# Tuning a helical minibinder against a Streptomyces anti-sigma factor antagonist

A cysteine at the start of a helix marked the binding site on this target, an anti-sigma factor antagonist from Streptomyces. Beside it lay a hydrophobic surface edged with charged residues.

Target sequence: MSDVSGASVRDAGARLARSYAVHGSTVVELSGDVDLATAEEIRSALDEATAPSGAQLVVIDLRHTTFFDCTGLALLVRAEERMASRAGRLRLVCAHAITLRLMEIADLTGLLRPVPTLEQALERAA

Starting binder: MSDEERKELIDELAKRWKEENPEEIEEIEEKLKRGEITKEEYQELNLELFEKLVEKVREERRQ

Modelled complex:
Amino acid sequence: MSDVSGASVRDAGARLARSYAVHGSTVVELSGDVDLATAEEIRSALDEATAPSGAQLVVIDLRHTTFFDCTGLALLVRAEERMASRAGRLRLVCAHAITLRLMEIADLTGLLRPVPTLEQALERAA
Amino acid sequence: MSDEERKELIDELAKRWKEENPEEIEEIEEKLKRGEITKEEYQELNLELFEKLVEKVREERRQ
Repeated sequence: MSDVSGASVRDAGARLARSYAVHGSTVVELSGDVDLATAEEIRSALDEATAPSGAQLVVIDLRHTTFFDCTGLALLVRAEERMASRAGRLRLVCAHAITLRLMEIADLTGLLRPVPTLEQALERAA
Repeated sequence: MSDEERKELIDELAKRWKEENPEEIEEIEEKLKRGEITKEEYQELNLELFEKLVEKVREERRQ
């Protein structure tokens, strides 16, 4: 039996963050706009994925995002800090030129080290 | 720059983002709603405003 109340159905159907496992790692796929209006829902999903009991590798996948601003950067850095604090790893998938430029302007490329594909984010570096 | 310094900077930028550019941000939001610019153009204009904010904050911190 489906819940057809407008708030419940539209919130569930407007998936801003979807998490799934790949070989013991967690992938958090963000979709749609990443900005102040969506930040709390996204932060909640990222906090869950980066919790102390979570996977050693968490990959944030930005390929399906349609807008990304400095609020989004703050969310990514928070997630990186949470993973670093428990000796885990955060990886980032991004190929959007504007979003990559946003990271460069804020001097975050070295911290976030985005790669263009999920396969690269899941690969072990030497 | 340390990872802690980067986090502090981005947190400050995110906090000040709409406070520092309210009229400019509202203008490009309205143009997007009216269909006068595309979502991609809106993103590019937002990037320009962000770059200005970053430079302003970096200049303040050099003092």

The binder initially placed W17 and F50 against that cysteine, the target's C70. Every structure and binding change here came from computation rather than experiment. Each mutant of the binder was built on, and compared with, the best design so far, called the reference.

## D11Y+K18Y

Predicted binding was improved, and this mutant became the reference. On the binder's first helix, D11 had only grazed the target's A74, whereas Y11 rested against A74 and V77 and hydrogen-bonded to E81 and the R78 backbone. Position 18, previously without a stable partner, reached the target's L36. Either ring may have helped by covering hydrophobic surface.

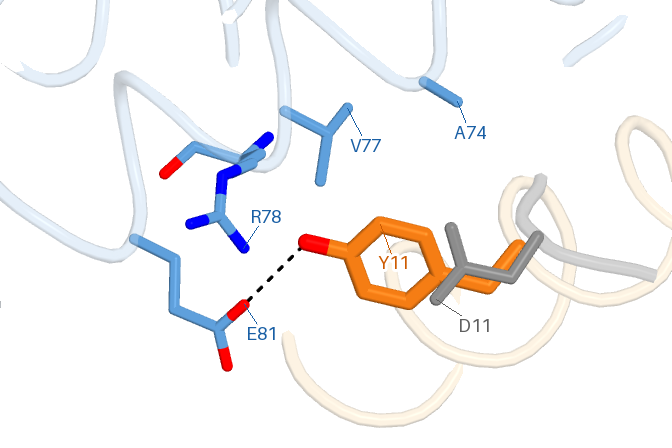
D11Y beside the target's A74, V77, R78 and E81, with the old side chain gray, the new one orange and target residues blue. The close-ups each come from a single predicted structure, whose polar contacts are dashed; the discussion ignores those that don't recur across predictions.

## K7N+K39T+F50Y

The predicted effect was negative, so the reference stood. Binder positions 7 and 39 lost their salt bridges to the target's E80 and D33, and the binder's R6 let go of the target's D107. Y50 hydrogen-bonded to the target's L102 backbone but left A106. Lost charge pairs or a hydroxyl in oily surroundings could have been responsible.

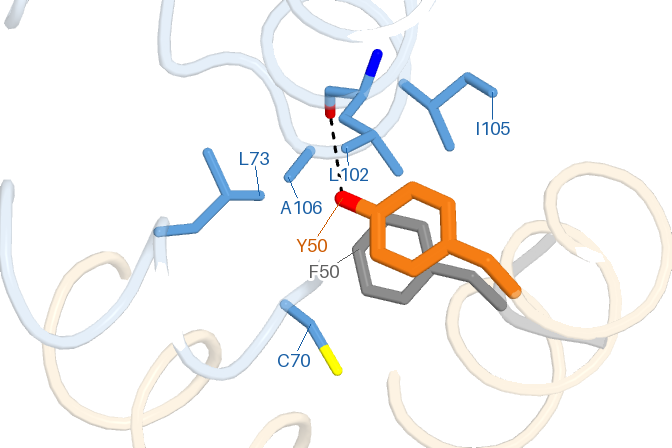
F50Y among the target's C70, L73, L102, I105 and A106.

## R6K+Y11F

This pair was predicted to be tolerated, but was not kept. K6 retained the salt bridge to the target's D107 without arginine's backbone hydrogen bond. F11 lay against the target's A74, V77, R78 and E81, suggesting that tyrosine's hydrogen bonds were dispensable.

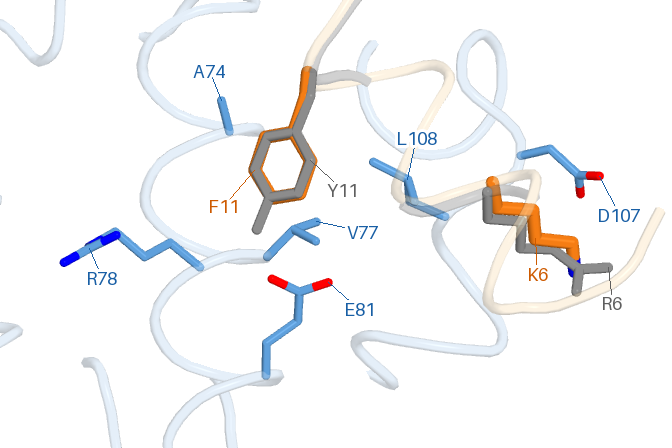
R6K+Y11F with the target's V77, R78, E81 and D107.

## K7Q+L13P

Predicted binding was sharply reduced, and both mutations were dropped. Q7 hydrogen-bonded to the target's E81 but lost E80, V77 and L111, while the binder's R6 again released D107. L13 had only brushed the target's C70, so any harm from proline probably came from distorting the first helix.

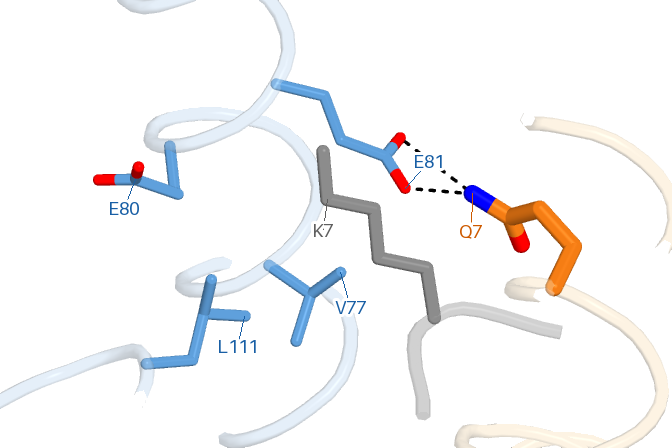
K7Q near the target's V77, E80, E81 and L111.

## R6K+Y11H

Predicted binding was essentially unchanged, and the reference stayed. K6 touched the target's D107 with neither salt bridge nor hydrogen bond. H11 kept the hydrogen bond to the target's E81 but gave up tyrosine's other contacts. Both positions appeared fairly forgiving.

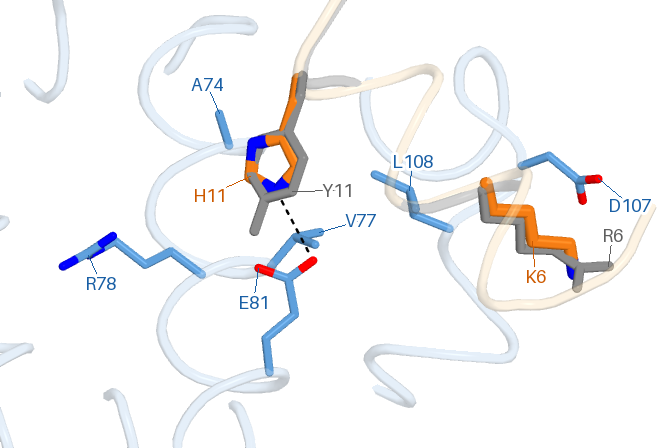
R6K+Y11H with the target's A74, V77, E81 and D107.

## R6K+L9I+A14R

The predicted effect was neutral, and nothing was carried forward. K6 preserved the salt bridge to the target's D107, and position 9 had no lasting contact before or after. R14 leaned on the target's T71 and A74, which alanine had only skimmed, without evident benefit.

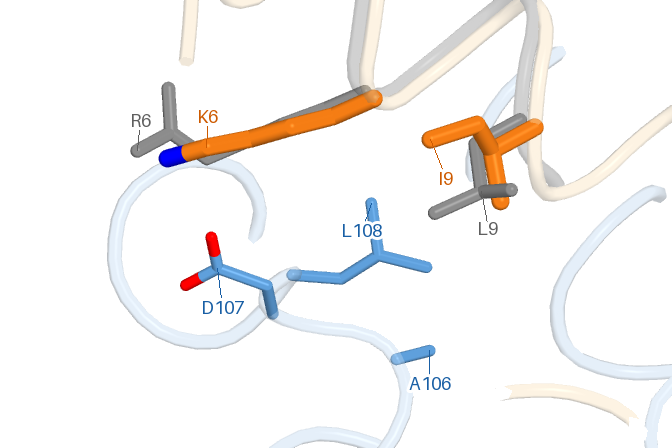
R6K+L9I with the target's A106, D107 and L108.

## K7R+I10M+E40D

These mutations were predicted to be advantageous and entered the reference. R7 kept lysine's contacts, including the salt bridge to the target's E80. M10 held isoleucine's partners on the target, L73, A74, V77 and L108, and added C70, while position 40 stayed unengaged. The binder's Y11 traded its A74 contact and backbone hydrogen bond for packing against the target's R78. Longer, flexible methionine may have fitted this surface better, though it was never tested alone.

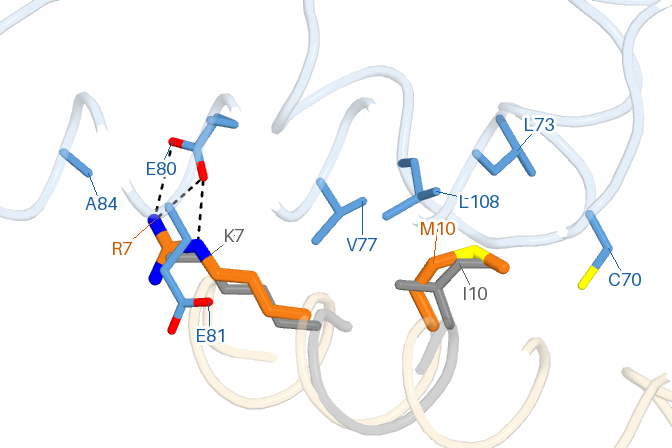
K7R+I10M against the target's C70, L73, V77, E80 and L108.

## Y18L+E51L

This mutant left predicted binding about the same and was set aside. L18 took over tyrosine's contact with the target's L36, and L51, on the second helix, met the target's I105 as glutamate had. Leucine seemed sufficient for both nonpolar partners.

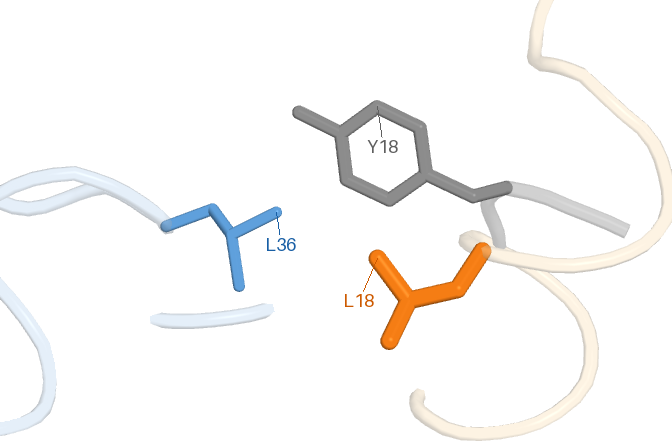
Y18L next to the target's L36.

## Q43K+N46E

The pair was predicted to be severely damaging and was discarded. On the second helix, position 43 shifted from the target's F67 to I98. E46 pressed against the target's D69, which asparagine had scarcely reached, so repulsion between the acids plausibly contributed. The binder's R58 also lost its hydrogen bond to the target's I105 backbone.

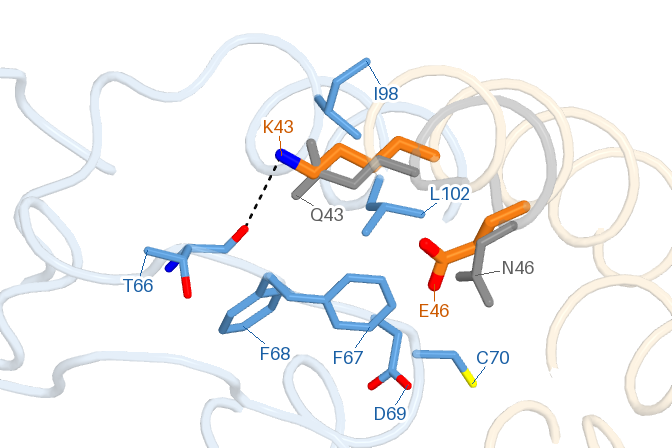
Q43K+N46E near the target's F67, D69 and I98.

## D3E+Y42I

Predicted binding was reduced, leaving the reference in place. E3 still touched the target's L111, but its longer side chain brought negative charge near E80. I42 kept tyrosine's contact with the target's F67. Charge repulsion or a poorer fit of branched isoleucine might explain the loss.

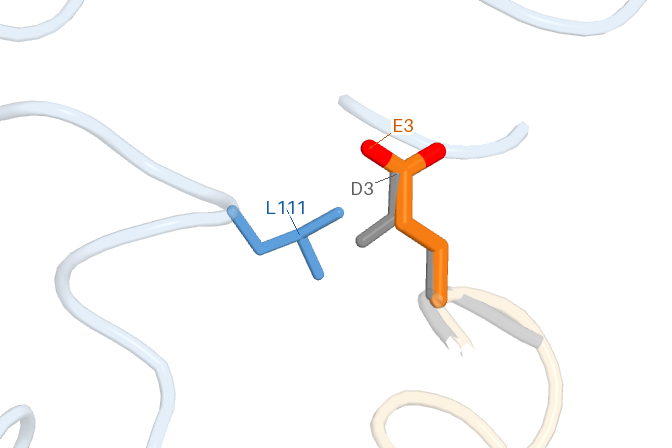
D3E beside the target's L111.

## A14M+Q43H+N46K

The predicted effect was negative, and none was retained. M14 covered the target's C70, T71 and A74, H43 added I98 and a hydrogen bond to the F68 backbone, and K46 formed a salt bridge with D69. Elsewhere, the binder's R6 and Y11 lost some packing. These mostly favorable-looking contacts did not explain the result.

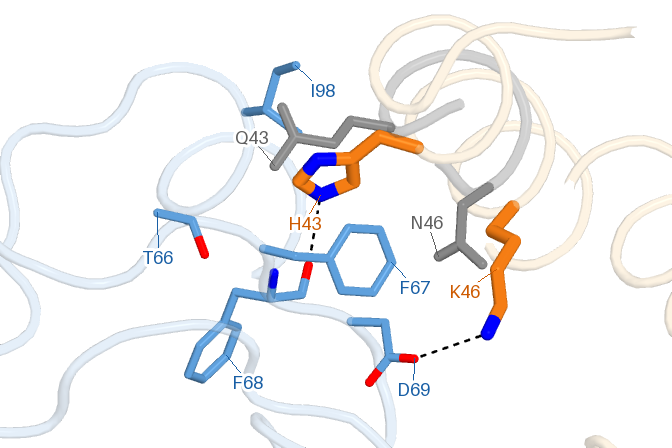
Q43H+N46K near the target's F67, F68, D69 and I98.

## M10E+E44Y+E51F

Predicted binding was greatly reduced, and the mutant was rejected. It could not be placed reliably on the target, so its new contacts were unknown. M10 had occupied the target's hydrophobic patch around L73 and V77, E44 had paired with R101, and E51 had touched I105. Burying a charge while removing a salt bridge was a plausible cause.

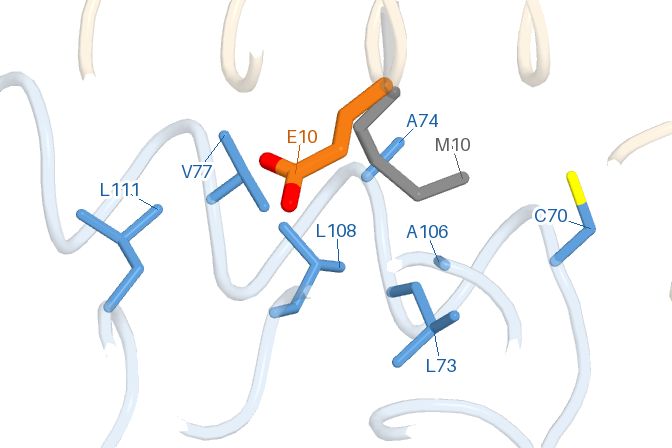
M10E, overlaid on the earlier design's pose, with the target's C70, L73, V77 and L108.

## M10E+Y18R

This combination was predicted to be damaging, and the reference held. E10 lost the target's C70 and, despite a hydrogen bond to the A74 backbone, sat among nonpolar L73, V77 and L108. R18 still touched the target's L36. Stripping water from either new charge could have been costly.

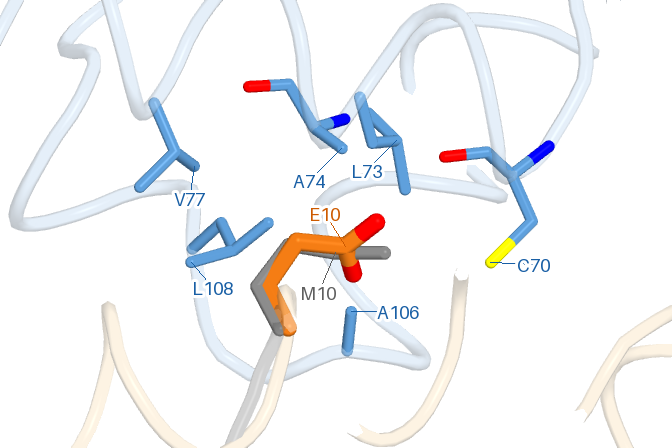
M10E among the target's L73, A74, V77 and L108.

## W17F+Y42K

The predicted effect was positive, making this the new reference. F17 stayed on the target's C70, and K42 on its F67. The gains lay elsewhere: the binder's Y18 hydrogen-bonded to the target's D69, and the binder's D40 hydrogen-bonded to H96 and touched I98. With Y11 and F50 shedding some packing, the binder may have settled a little differently, though neither mutation could be credited alone.

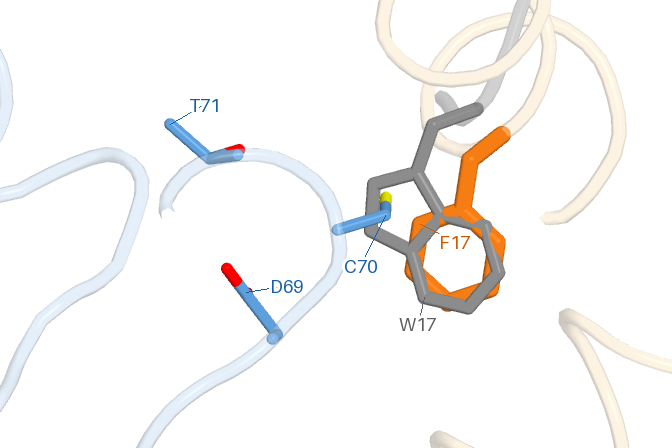
W17F beside the target's D69, C70 and T71.

## Y18L+V54I

Predicted binding was effectively unchanged, so neither mutation was adopted. L18 kept the target's L36 but lost the hydrogen bond to D69, suggesting that this bond mattered little. I54 met the target's I105, as valine had.

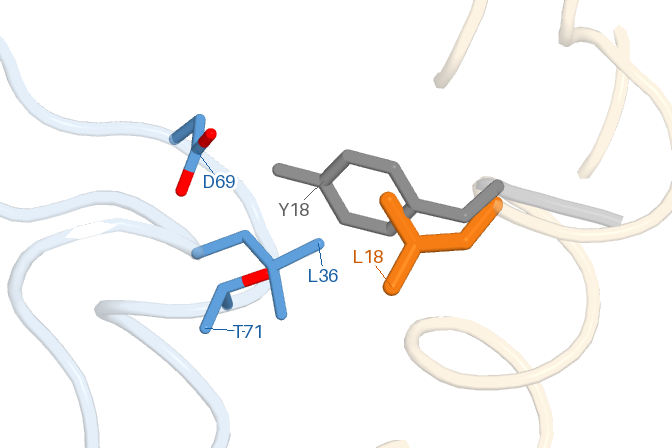
Y18L with the target's L36, D69 and T71.

## A14Y+D40K

The mutant was predicted to be tolerated, without displacing the reference. Y14 extended alanine's contact with the target's C70 to T71 and A74, while K40 lost aspartate's contacts with the target's H96 and I98. Gain and loss may have cancelled, or both may have been minor.

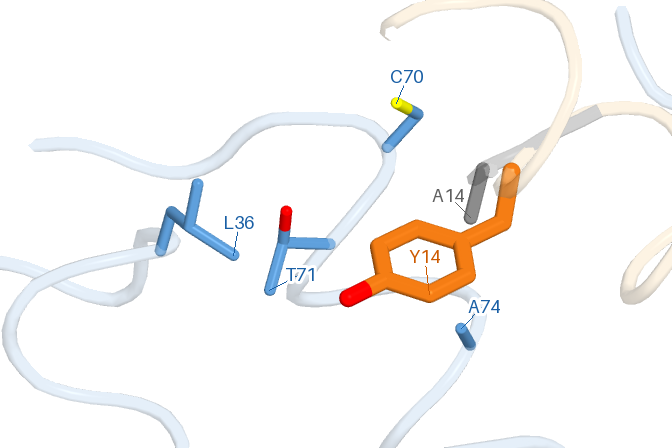
A14Y near the target's L36, C70, T71 and A74.

## What the target wanted from a binder

The best design carried K7R+I10M+D11Y+W17F+K18Y+E40D+Y42K. Its predicted binding was greatly improved over the start, and its interface was modelled with confidence.

Final binder: MSDEERRELMYELAKRFYEENPEEIEEIEEKLKRGEITKDEKQELNLELFEKLVEKVREERRQ

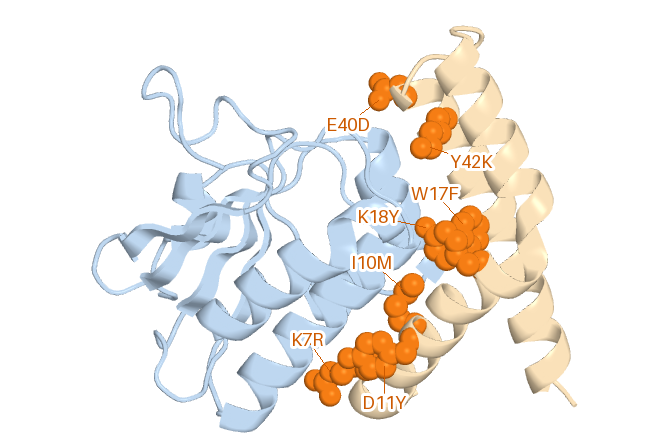
The final complex, with the target pale blue, the binder pale orange and side chains that differ from the start as orange spheres.

The predictions favored a hydrophobic center. On the binder's first helix, M10 covered the target's C70, L73, V77 and L108, with F17 also on C70. On the second, L47, F50 and V54 covered the target's patch around L102 and I105. Tyrosines at binder positions 11 and 18 extended this surface, although other rings at 11 and leucine at 18 were tolerated.

At the rim, the favored designs set basic binder residues 6, 7 and 39 against the target's D107, E80 and D33. They also placed K42 and Q43 on the target's F67, kept N46, and hydrogen-bonded R58 to the target's I105 backbone.

The predictions argued against glutamate at binder position 10, acids close to the target's D69 or E80, proline within the first helix, neutral amides at position 7, and replacing Q43 and N46 together. Each warning came from combined mutations and so remained an inference. Extra contacts alone, such as those from larger residues at binder position 14, did not ensure better predicted binding.